# Nanobody variants against a periplasmic mercury ion-binding protein

Target, the periplasmic mercury ion-binding protein from Alphaproteobacteria: MRHTLLSSAVCLAAFASAAFAEERTVEIGVSELTCPSCSFIVASSMRGVPSVEIDGFVDGPEYGQGVYSVTFDDAKTTAEGIIEAVMANGYPAKILPDTAS

Starting nanobody, numbered sequentially along the chain: EVQLLESGGGEVQPGGSLRLSCAASGFNIRLYDMSWYRQAPGKQREWVSTIDVAGKTDYAESVKGRFTISRDNAKNTLYLQMSSLRAEDTAVYYCARVVGRFGTPVREEDVDVWGQGTLVTVKP

Backbone model:
């Protein structure tokens, strides 16, 4: 049967690394990117949030949509804070599920 | 801990109105597309309406012009205002949180959180 019997004492070390919640990567969907500089303006809004780094950008399925891959320090900021910064500049934004593009 | 709790259902005569509410807990409603679904007795659950994060609304043809979806981000609550109710609107109405897609009509498989439902009965 497919099962991983990981019965070594080392398994507890993996728990400790998750408990730090140091860097998280999320995908943020943004709409109304309908001008040549819109995606840059949104990126600048995100970079203004502490610890935020943009790992990539891909177009969404419709004109004016985009998906930003961002990494941030969970102790310094939240995904919600990044969303609020983008929306403050007038761009609708939402958290997308893990790596679903 | 993520939960959706519907309320406001009940019995109403044809042509009447009801407002359904869906209180969300454990997440911020403004970060997700939100939908209403309904399931009539003996039928499959069907999509009724969606409001996206931009505030854009969409409706099933059978309810367009009679139902209005809205939300109050400060109260973390989704609403469905139903007017001109008909016997065929009798159903259990469900609030739904939609995950992770742009622009495409919402599929039931895109829902990751369902409410328990509230019954609306329109007496013939």

All structures and binding outcomes here were predicted by computation, and none was measured.

## CDR3 and CDR1

The first variant, F to R at position 102 in the nanobody's CDR3, was a poorer predicted binder than the starting design, which remained the template. F102 had lain against target G29, V30, P61, Q65, V67 and K94, whereas the arginine variant could not be placed reliably. A charged side chain probably suited this largely nonpolar patch less well.

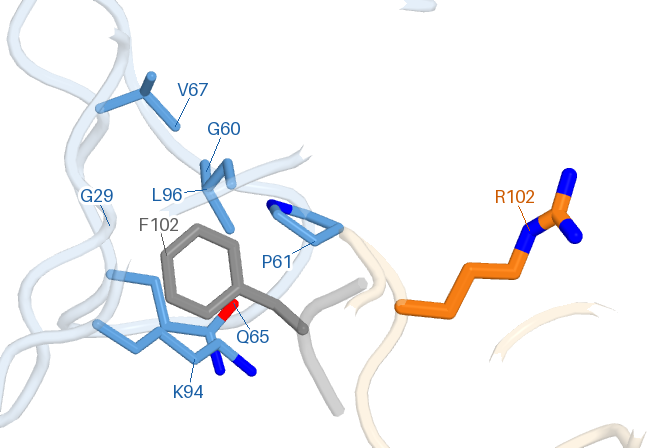
F to R at position 102, with the old side chain gray, the new one orange, and target residues including G29, P61 and V67 blue. Here and below, any dashes link polar atoms that lie close in one sampled model; a bond that most other predictions lack is treated as absent in the text.

L to H at position 31 in CDR1 was favored by the calculation and became the template. Leucine had rested against target helix residues E80 and I83. Histidine kept the I83 contact and hydrogen-bonded to E84, suggesting that a polar ring suited this acidic helix. Elsewhere, binder R101 gained a salt bridge to target E27.

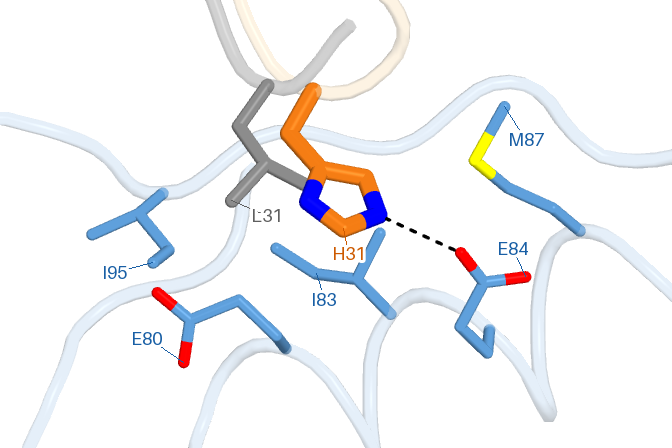
L to H at position 31, beside target E80, I83 and E84.

Combining A to K at position 54 in CDR2 with F to Y at position 102 gave a far poorer predicted binder. In the template, A54 touched target P92 and F102 covered the patch around target G29. The variant had no dependable pose, so neither the long, charged lysine nor the tyrosine hydroxyl could be singled out.

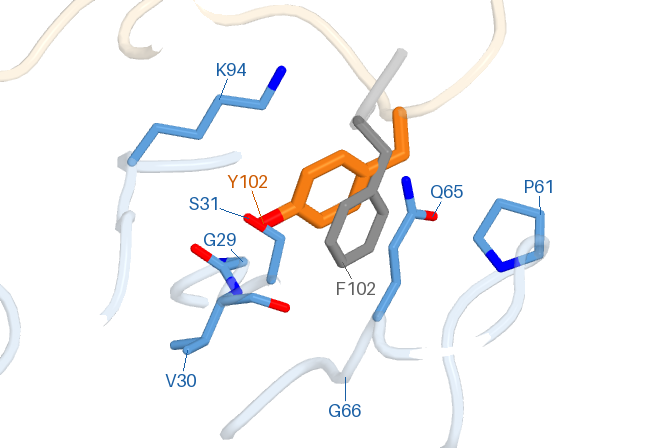
F to Y at position 102, near target G29, V30 and Q65.

R to V at position 30 in CDR1, together with F to I at position 102, was strongly disfavored by the calculation. The mutations removed an arginine that had paired with target E84 and a ring that had lain across the G29 patch. The new complex was too uncertain to show which mattered.

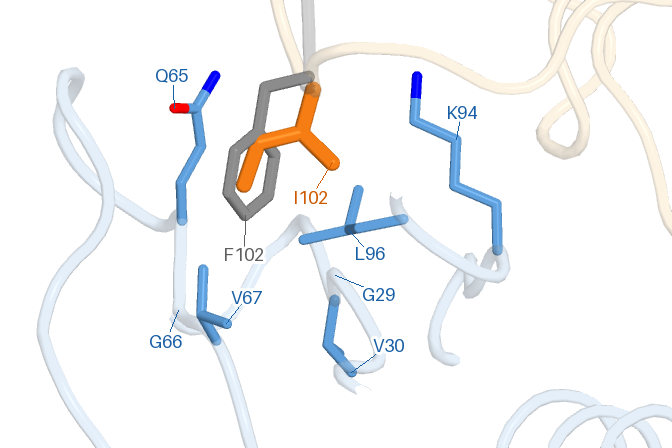
F to I at position 102, with target G29, Q65 and V67.

## CDR3 positions 100 to 102

On its own, F to H at position 102 made a much poorer predicted binder. Phenylalanine's packing against target G29, V30, P61, Q65 and V67 gave way to an unresolved binding mode. A ring alone was apparently not enough, perhaps because histidine is more polar.

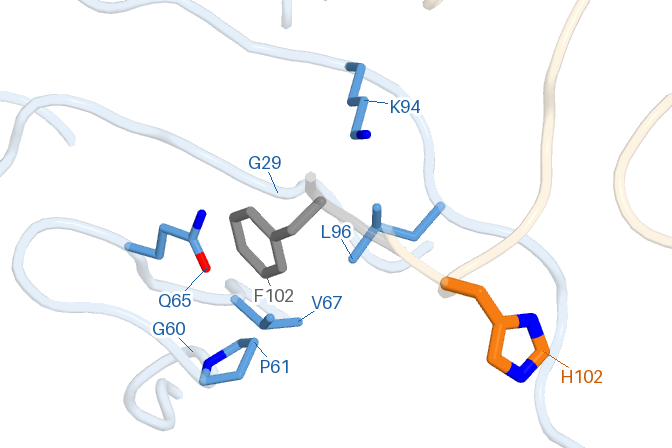
F to H at position 102, laid onto the template's pose beside target G29, P61 and V67.

The calculation disfavored R to L at position 101. Leucine preserved arginine's contact with target P97 but could not form its salt bridge to E27, which pointed to a role for the positive charge.

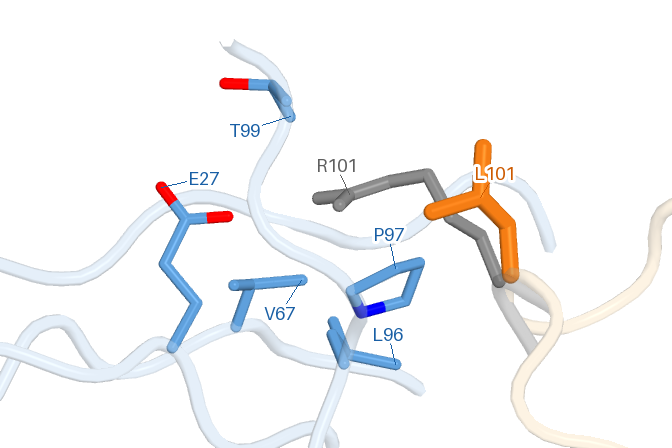
R to L at position 101, near target E27 and P97.

A variant carrying G to V at position 100 and F to N at position 102 was a poorer predicted binder. The G100 backbone had hydrogen-bonded to target K94 while F102 covered the G29 patch, and no trustworthy arrangement emerged afterward. Valine may have crowded the backbone, or asparagine may have been too polar, but the effects were not separated.

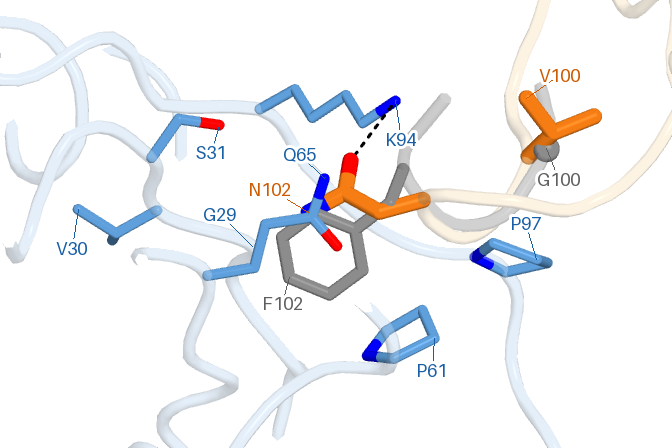
G to V at position 100 and F to N at position 102, with target G29, P61 and K94.

R to S at position 101 was disfavored relative to the template. The short serine only grazed target K94, L96 and P97, giving up the E27 salt bridge and the close packing on P97. As with leucine, the missing charge was a plausible cause.

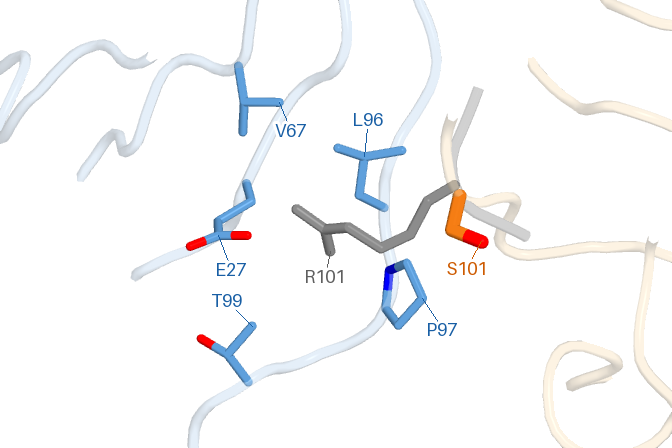
R to S at position 101, beside target E27, L96 and P97.

With F to A at position 102, the nanobody became a far poorer predicted binder. It had no well-defined pose, and a methyl group presumably could not span the surface that phenylalanine had covered around target G29, P61 and V67.

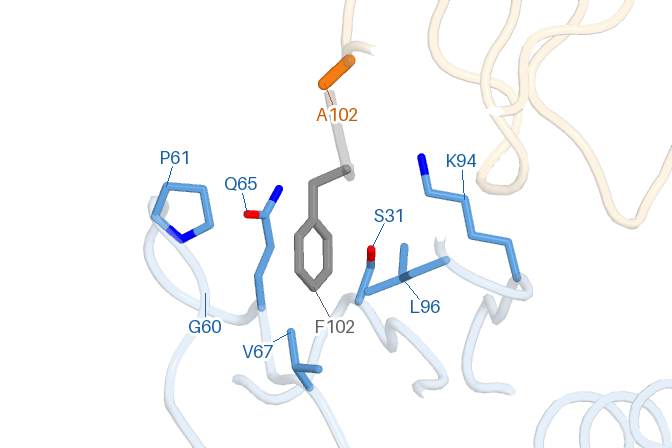
F to A at position 102, overlaid on the template's pose with target P61, Q65 and V67.

## CDR1 at the helix, CDR3 at the strands and loops

R to L at position 30 plus F to L at position 102 produced a better predicted binder, and both mutations joined H31 in the template. L30 gave up the salt bridge to target E84 and only brushed M87. L102 kept contact with target G29, P61 and Q65, leaving V30 and V67 for L96. Binder H31 moved its hydrogen bond from target E84 to E80, and binder R101 lost its bridge to E27.

Position 102 evidently did not need an aromatic ring. Leucine branches farther from the backbone than valine or isoleucine, which might explain the contrast with the earlier mutations at these positions. Still, the contacts did not clearly account for the gain, and neither leucine could be credited alone.

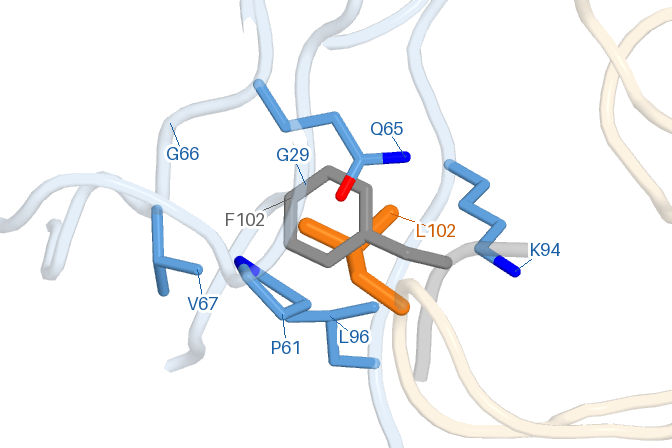
F to L at position 102, among target G29, P61, Q65 and L96.

Y to S at position 32 was heavily disfavored against this new template. Tyrosine had hydrogen-bonded to target E80, while serine made no lasting contact. Packing was also lost between binder D33 and target K94, and between binder V53 and target P92, so the tyrosine may have helped position its neighbors.

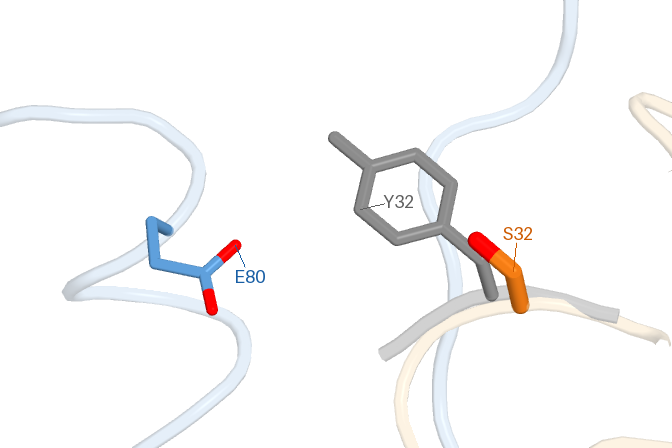
Y to S at position 32, with target E80.

G to S at position 103 yielded a much poorer predicted binder. Glycine had only skimmed target P61, E62 and Q65, and the serine variant could not be placed with confidence. Such light contacts did not explain the drop, though the loop may have needed glycine's backbone freedom.

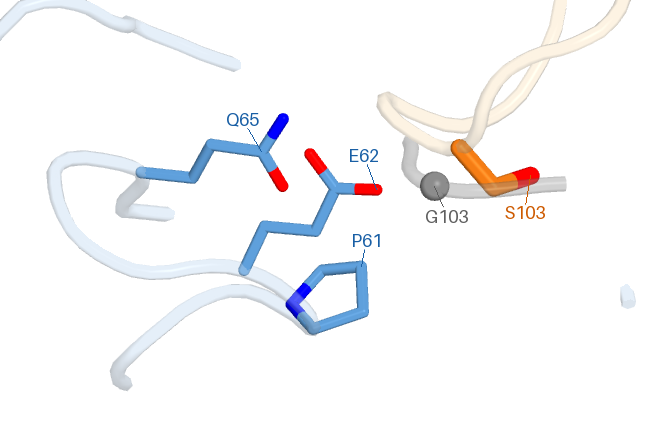
G to S at position 103, near target P61, E62 and Q65.

L to T at position 30 and G to W at position 100 were, as a pair, strongly disfavored by the calculation. The template's faint contact from L30 to target M87 and its backbone hydrogen bond from G100 to target K94 gave way to an uncertain pose. Both variants that enlarged position 100 fared worse, consistent with limited room, but each carried a second mutation.

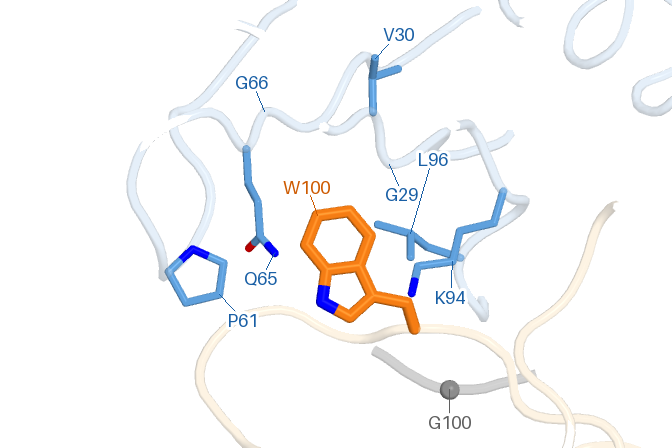
G to W at position 100, with target Q65, K94 and L96.

L to G at position 102 left a far poorer predicted binder. Leucine's packing on target G29, P61, Q65 and L96 shrank to a glancing contact with K94, and binder G100 lost its hydrogen bond to that lysine. Binder R101 regained target E27 and reached L96, but this apparently could not make up for the uncovered patch.

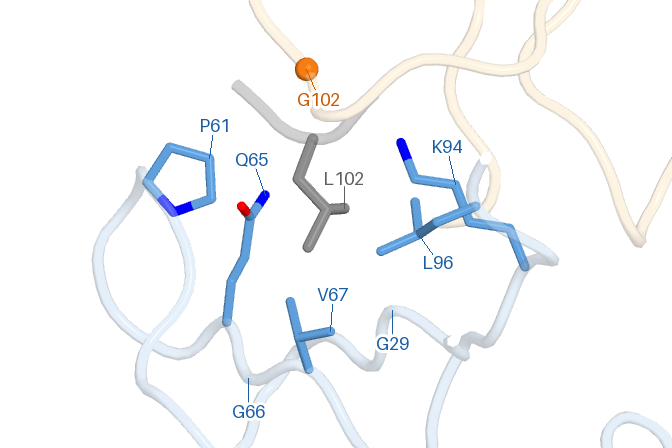
L to G at position 102, beside target G29, P61, Q65 and L96.

## Along the target from E80 to P97

V to F at position 99 in CDR3 was favored by the calculation and was carried into the template. Valine had reached only target P97, whereas phenylalanine lay along I95, L96 and P97, probably burying more nonpolar surface. Binder R101 recovered its salt bridge to target E27 and packed against L96, while binder H31 returned its hydrogen bond from target E80 to E84. The gain came despite the loss of binder Y32's hydrogen bond to target E80 and binder V53's contact with target P92.

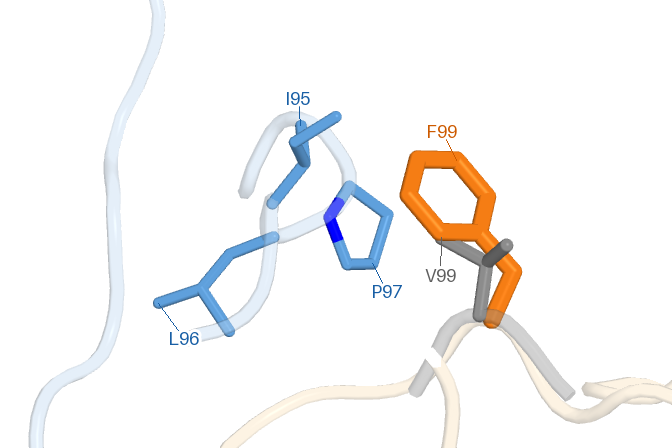
V to F at position 99, alongside target I95, L96 and P97.

Pairing H to W at position 31 with V to I at position 53 gave a much poorer predicted binder. H31 had nestled among target E80, I83, E84 and M87, hydrogen-bonding to E84, and V53 had leaned on target K94. Either larger side chain might have crowded its site, but no reliable pose was available to tell.

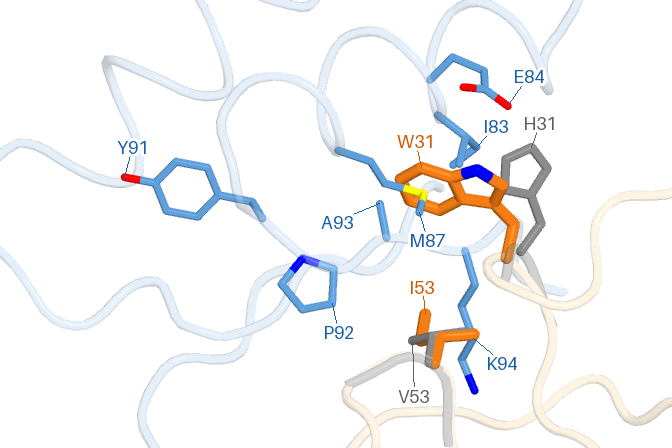
H to W at position 31 and V to I at position 53, laid onto the template's pose near target I83, E84, M87 and K94.

## The whole interface

The best design carried R to L at position 30, L to H at position 31, V to F at position 99 and F to L at position 102. It was a far better predicted binder than the starting nanobody, with a confidently modelled interface.

Its sequence: EVQLLESGGGEVQPGGSLRLSCAASGFNILHYDMSWYRQAPGKQREWVSTIDVAGKTDYAESVKGRFTISRDNAKNTLYLQMSSLRAEDTAVYYCARVFGRLGTPVREEDVDVWGQGTLVTVKP

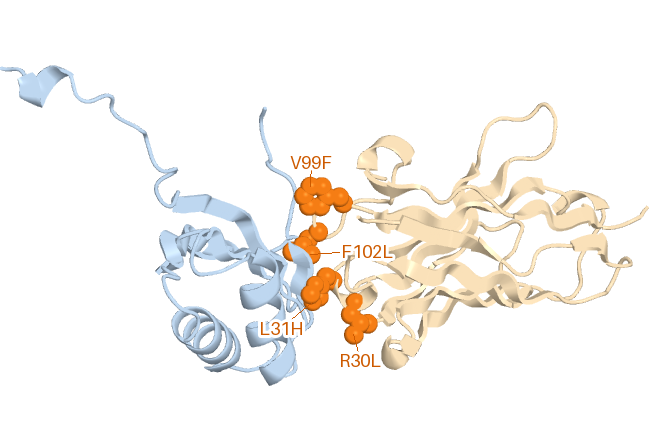
The final complex, with the target pale blue, the binder pale orange and the side chains that differ from the start as orange spheres.

In CDR3, the predictions favored a sizeable nonpolar side chain at position 102 against target G29, P61 and Q65, with leucine or phenylalanine both serving. They also favored phenylalanine at 99 along target I95 to P97, and arginine at 101 within reach of target E27. Glycine stayed at 103 and at 100, where the backbone hydrogen-bonded to target K94.

In CDR1, they favored histidine at 31, which both packed against the acidic helix and hydrogen-bonded to it, and tyrosine over serine at 32. Position 30 did not require a charge, with leucine resting on target M87. Binder D33 paired with target K94, while the small nonpolar V53 and A54 of CDR2 met target K94 and P92, although none of these was mutated alone.

The predictions argued against tiny, polar or charged residues at 102, against removing the charge at 101, and against serine at 32 or 103. Added bulk at 31, 53, 54 or 100, and isoleucine at 102, were also disfavored, but only in paired mutations, so those cautions were less certain.